The target is speckle-type POZ protein B-like, from Microplitis.

Target sequence: MTHDYEELYNTKMGCDTIINVGDKEFQAHKTILMARSPVLAAMFYHDMIEKKENKISIPDITPETFEKVLKYIYTDEITDLDADAERLLEAADKYQLQSLKEMCQESLSGTLTVDNALKIMTLADRHSAKDLLEFTIDYMASKIKDIIVTEDFQVLEKSNVTEVFGLIKKLSSHK

Starting minibinder: QYPSREELREDFGPLSIPLLREIMILTNTVMNIQLRHNPGARKKPVFKDYKRMHDVATDLFMEKVNQ

The two are predicted to dock like this:
């Protein structure tokens, strides 16, 4: 089954839509995309009703990452998953590709370090990657002394500075 | 279980006021993230670990500020 769909991906035979990603165009089969991604299905229904152009535009994802997602949609396979796992997680969440999302979480769990833990926590929270989030939070608790001296910790601190100043002001006003 | 309050006071005690503030923010942020994804998170051991870290960092922060 997936081998036949890989042939459709490679040959572009019967393609009926164009997907714009940055300055690149991708040919695809609407029914395959709509069957695999609820988000792409909604985008094509919108085009069918409003514009009738058989085109959609994909913001906020690189053409290189989208090409991997597109091939995954046809074949259930992903090349270089570990090298692009963060960007693929974002794309899998955006297009509701649950199995790809799970694959990315497993990859990111395997590469977790003291130096990247805060970044991975933030990513997992943003994209509701619950298994990765739980794993990362457990890891960070065991490594708290090492986490608090990392560069990523200082970036997180800056994003929450208003909350700490609010606490200090509140305590000072009750003196 | 690690980290105990005693272990945390030993580890956090030498830290500067700015670094203690960073720990307070981190632990509070993690607790809020846990609650956003699981309303029952307060019962989990790892949530209680972050609560303990937050409380110790807060105690030490207030002790140093009041010196």
């Amino acid at each position: 089954m997936t081998h036949d769909y890989e042939e459709l991906y490679n040959t572009k035979m019967g393609c009926d839509t164009i997907i714009n990603v940055g300055d690149k165009e991708f040919q695809a089969h609407k029914t395959i995309l709509m069957a695999r991604s609820p988000v792409l299905a909604a985008m094509f229904y919108h085009d069918m009703i409003e514009k009738k152009e058989n085109k959609i535009s994909i913001p906020d994802i690189t053409p290189e990452t989208f090409e991997k997602v597109l091939k995954y949609i046809y074949t259930d396979e992903i090349t270089d998953l570990d090298a692009d796992a963060e960007r693929l997680l974002e794309a899998a969440d955006k297009y509701q590709l649950q199995s790809l999302k799970e694959m990315c979480q497993e990859s990111l769990s395997g590469t977790l370090t003291v130096d990247n833990a805060l970044k991975i926590m933030t990513l997992a929270d943003r994209h509701s990657a619950k298994d990765l989030l739980e794993f990362t939070i457990d890891y960070m608790a065991s490594k708290i002394k090492d986490i608090i001296v990392t560069e990523d910790f200082q970036v997180l601190e800056k994003s929450n500075v208003t909350e700490v100043f609010g606490l200090i002001k509140k305590l000072s006003s009750h003196k | 279980q690690y980290p105990s309050r005693e272990e945390l006071r030993e580890d956090f005690g030498p830290l500067s006021i700015p670094l203690l503030r960073e720990i307070m923010i981190l632990t509070n942020t993690v607790m809020n993230i846990q609650l956003r994804h699981n309303p029952g998170a307060r019962k989990k051991p790892v949530f209680k670990d972050y609560k303990r870290m937050h409380d110790v960092a807060t105690d030490l922060f207030m002790e140093k500020v009041n010196q």

Every structure and binding outcome here comes from computation rather than experiment.

The first design changes the binder by D11N+Y50A, which would seem to leave predicted affinity far lower. In the starting binder, D11 forms a salt bridge with target K145, while Y50 rests against target I137 and A141 and hydrogen-bonds to their backbone. The variant cannot be placed reliably on the target. Losing the charge, the aromatic ring or its hydroxyl could each be responsible.

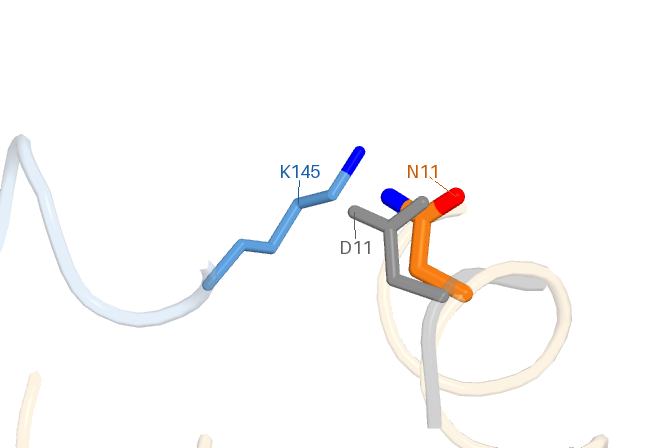
D11N laid onto the earlier pose beside target K145, with the old side chain gray, the new one orange and the target blue. Only one of the repeated predictions is pictured each time, with dashes for its possible hydrogen bonds; the text goes by what most predictions agree on, which may be fewer bonds.

By the model's reckoning, T29Y+H37T is a weaker binder than the starting design. Binder T29 has no steady partner, and tyrosine there reaches target M121 and hydrogen-bonds to D125. But binder H37 already hydrogen-bonds to target D125 and fits against S128 and L133, whereas threonine only grazes target K130 and L133. The loss at position 37 may outweigh the gain at 29.

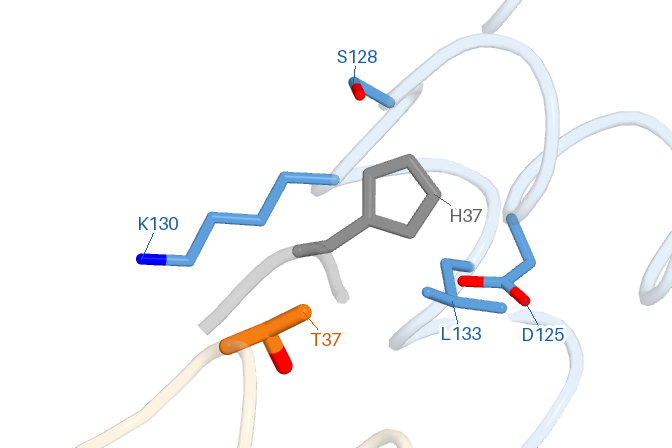
H37T with target D125, S128, K130 and L133.

Predicted engagement of the target by I33F+M53F wanes sharply. Binder I33, on the second helix, sits against target M121, D125 and L133, and binder M53, on the third, meets target A141 and I144. With both replaced, no dependable bound arrangement emerges. Phenylalanine keeps both sites hydrophobic, so its bulky, rigid ring may be a poor fit for at least one.

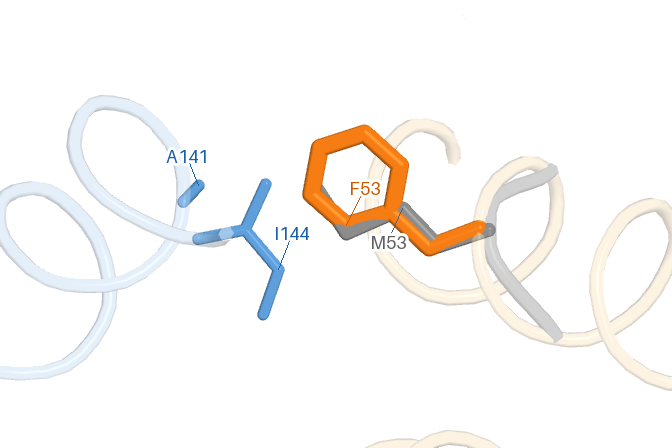
M53F laid onto the earlier pose, with target A141 and I144.

It would seem that E22D+I25N leaves predicted affinity about where it was. Like the glutamate it replaces, binder D22 touches target F153 and holds a negative charge near target E157, so any repulsion probably remains. Binder position 25 trades target V164 for F165. The starting sequence stays the best design so far.

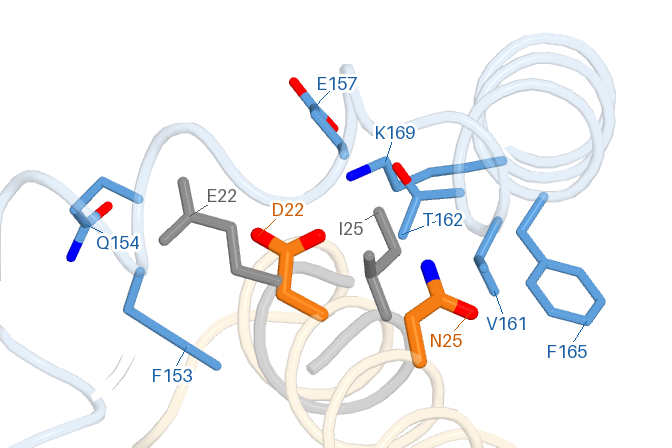
E22D+I25N amid target residues including F153, E157 and F165.

By the model's reckoning, V30I+Q34M is a stronger binder than the best design so far, and both mutations carry forward. These second-helix positions keep their partners: target M121 and I137 for position 30, and target I137 for position 34. Binder V46 loses touch with target I137. A slightly larger isoleucine and a less polar methionine plausibly suit this greasy patch better, though their contributions cannot be separated.

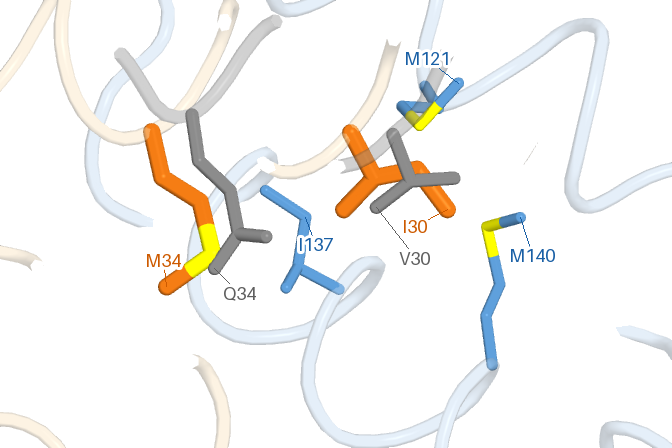
V30I+Q34M with target M121, I137 and M140.

With K44Y+H54F added, predicted engagement intensifies, making this the best design so far. Binder K44, in a loop, gives up its salt bridge to target E134, and the tyrosine finds no lasting partner. On the third helix, F54 reaches target L167 where histidine had no stable contact. The binder also shifts, bringing its F12 and L15 against target K145 and moving its E22 onto target I148 and out of direct packing with E157. The benefit could come from the new hydrophobic contact, the repositioning or both.

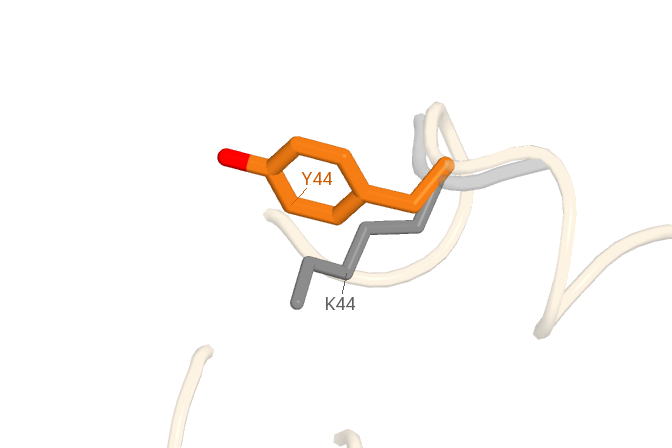
K44Y with the old binder laid onto the new pose and no target residue near enough to draw.

I25M+M62Y would seem to leave modelled affinity far lower. In the best design so far, binder I25 nestles against target F153, E157 and V164, and binder M62 meets target L171. Neither replacement keeps a steady contact. The pose shifts too, separating binder L15 from target K145 and binder L19 and E22 from target I148. Side-chain shape probably matters at one or both sites.

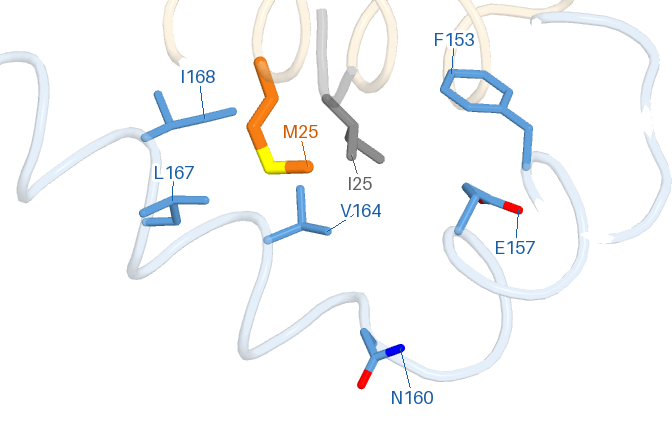
I25M amid target residues including F153, E157 and V164.

By the model's reckoning, N28T is about as good a binder as the best design so far, and it is not kept. A hydrogen bond to target E163 gives way to a contact with target L167, while binder T27 loses its packing against target I144. These changes may roughly cancel.

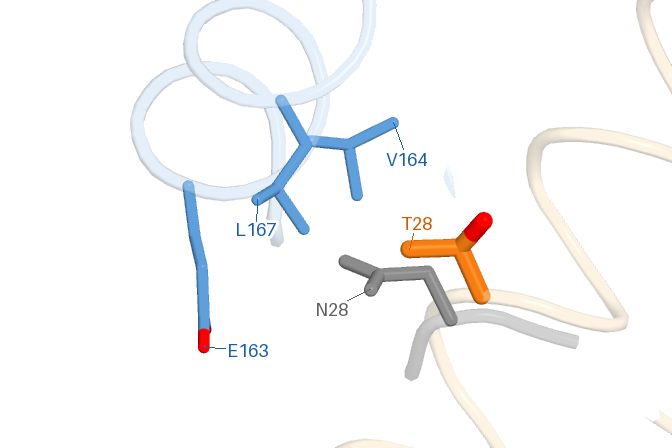
N28T with target E163, V164 and L167.

Predicted engagement by the Y50L variant falls steeply. Binder Y50 lies across target I137, A141 and I144 and hydrogen-bonds to the backbone of the first two. Leucine offers neither the broad ring nor the hydroxyl, and the model finds no convincing placement for the variant. Together with the earlier design containing Y50A, this suggests that a merely hydrophobic side chain is not enough here.

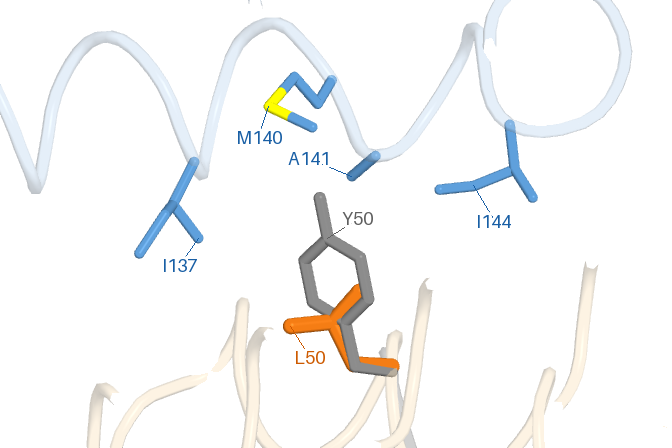
Y50L laid onto the earlier pose, with target I137, M140, A141 and I144.

It would seem that P45A leaves computed affinity essentially unchanged, and the proline stays. Neither residue holds a target contact from this spot in the binder's third helix. Elsewhere, binder R21 gains a salt bridge to target E157 and binder T27 slips off target I144, with no evident net effect.

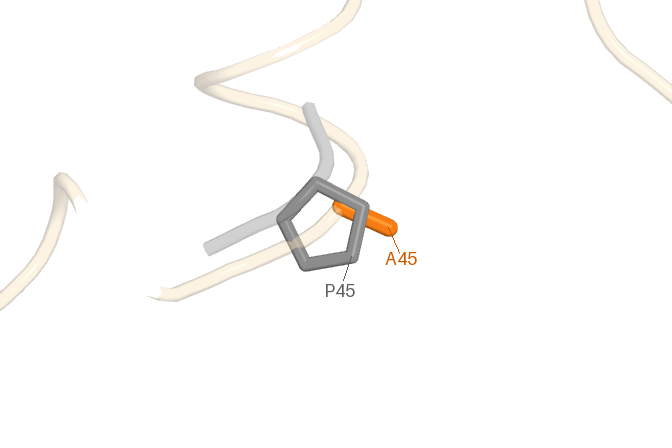
P45A, with no target residue close enough to draw.

The model rates E22M+I33R a far weaker binder than the best design so far. Methionine removes a negative charge near target E157, while arginine puts a long, charged side chain where isoleucine fits against target M121, D125 and L133. No trustworthy pose results. Burying a charge beside hydrophobic residues is a plausible cause, but this pair alone cannot assign the blame.

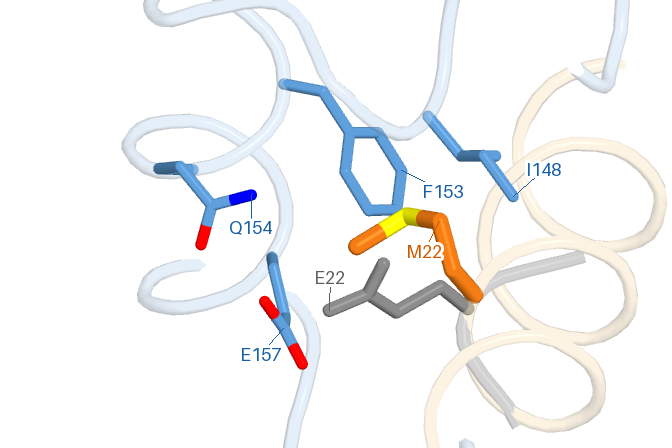
E22M laid onto the earlier pose, with target I148, F153, Q154 and E157.

Predicted engagement by the E22G variant strengthens, and it becomes the best design so far. Binder E22 leans on target I148 and F153 but sits near the like charge of target E157. Glycine only brushes the first two and carries no charge, and binder R21 now pairs with target E157. That bridge also appears with P45A without benefit, so relief of repulsion is the likelier explanation. This fits E22D, which keeps the charge, while any benefit of E22M may have been masked by I33R.

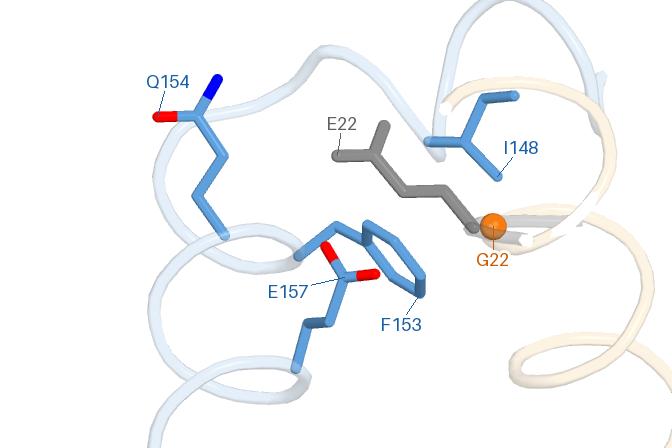
E22G with target I148, F153, Q154 and E157.

I33K would seem to leave predicted affinity far lower. With lysine replacing the isoleucine that contacts target M121, D125 and L133, the binder has no reliable docked position. Lysine could in principle pair with target D125, but binder R36 and H37 already engage that residue. As the I33R design hints, this site seems to need hydrophobic packing more than another positive charge.

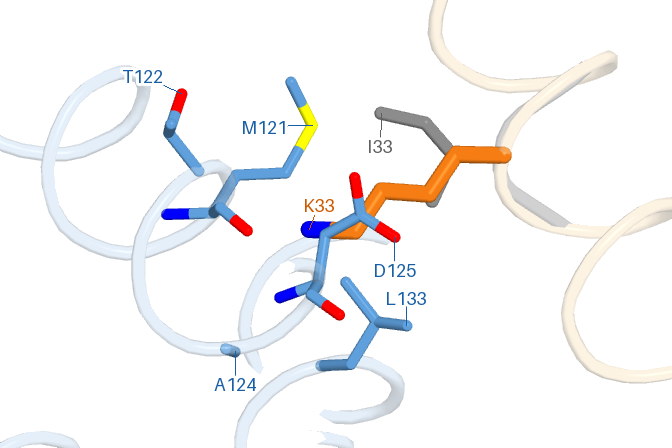
I33K laid onto the earlier pose, amid target residues including M121, D125 and L133.

By the model's reckoning, T27Y+I33T binds far more weakly than the best design so far. Binder Y27 makes fuller contact with target I144 than threonine does, but binder T33 retains only target D125 and L133, losing M121. Binder I30 also loses target M121, and binder D11 and F12 no longer press against target K145. A smaller, more polar residue at 33 may loosen the interface, although the bulk of Y27 could also contribute.

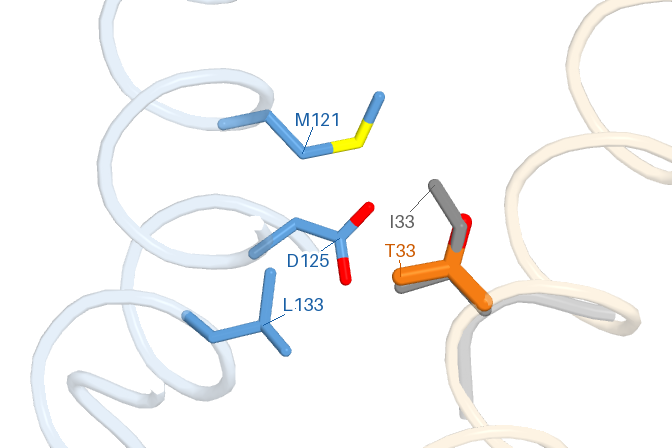
I33T with target M121, D125 and L133.

Computed engagement by D11Y+F54V drops sharply. Tyrosine cannot reproduce the salt bridge from binder D11 to target K145, and valine shortens a side chain that only skims target L167. The model cannot settle on a bound structure. Both designs that remove D11 fare badly, which points toward the salt bridge, but each carries a second mutation.

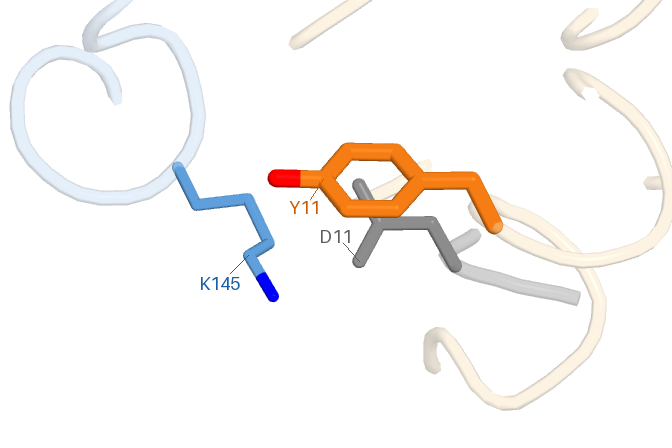
D11Y beside target K145.

The best design overall carries E22G+V30I+Q34M+K44Y+H54F. It is predicted to bind far better than the start, with a confidently modelled interface.

Final minibinder: QYPSREELREDFGPLSIPLLRGIMILTNTIMNIMLRHNPGARKYPVFKDYKRMFDVATDLFMEKVNQ

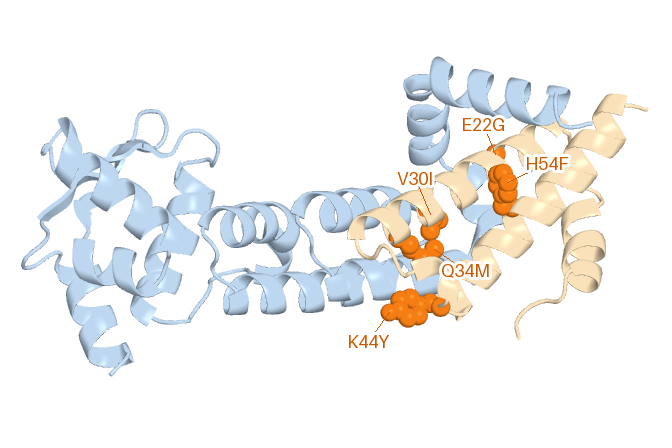
The final complex, with the target pale blue, the binder pale orange and side chains that differ from the start as orange spheres.

For this target, the predictions favor a hydrophobic face along the binder's second helix. Binder L19, I23, I25 and L26 cover the target surface around I144, I148, F153 and V164, while binder I30 and M34, favored as a pair, meet the patch around target I137. Position 33 does best with isoleucine: lysine alone is very costly, as are the paired mutations that bring in arginine, threonine or phenylalanine. On the third helix, the predictions favor tyrosine at 50, for both packing and backbone hydrogen bonds, with M53 and M62 supplying further hydrophobic contacts. Y44 and F54 help together, though their own sparse contacts do not explain why.

Around this core, the predictions favor complementary polar partners: binder D11 for target K145, binder R21 for target E157, and binder R36 and H37 for target D125. They argue against an acidic residue at binder position 22, a positive charge at 33 and a smaller aliphatic residue at 50, and they give little support to forcing larger rings into sites that already pack well.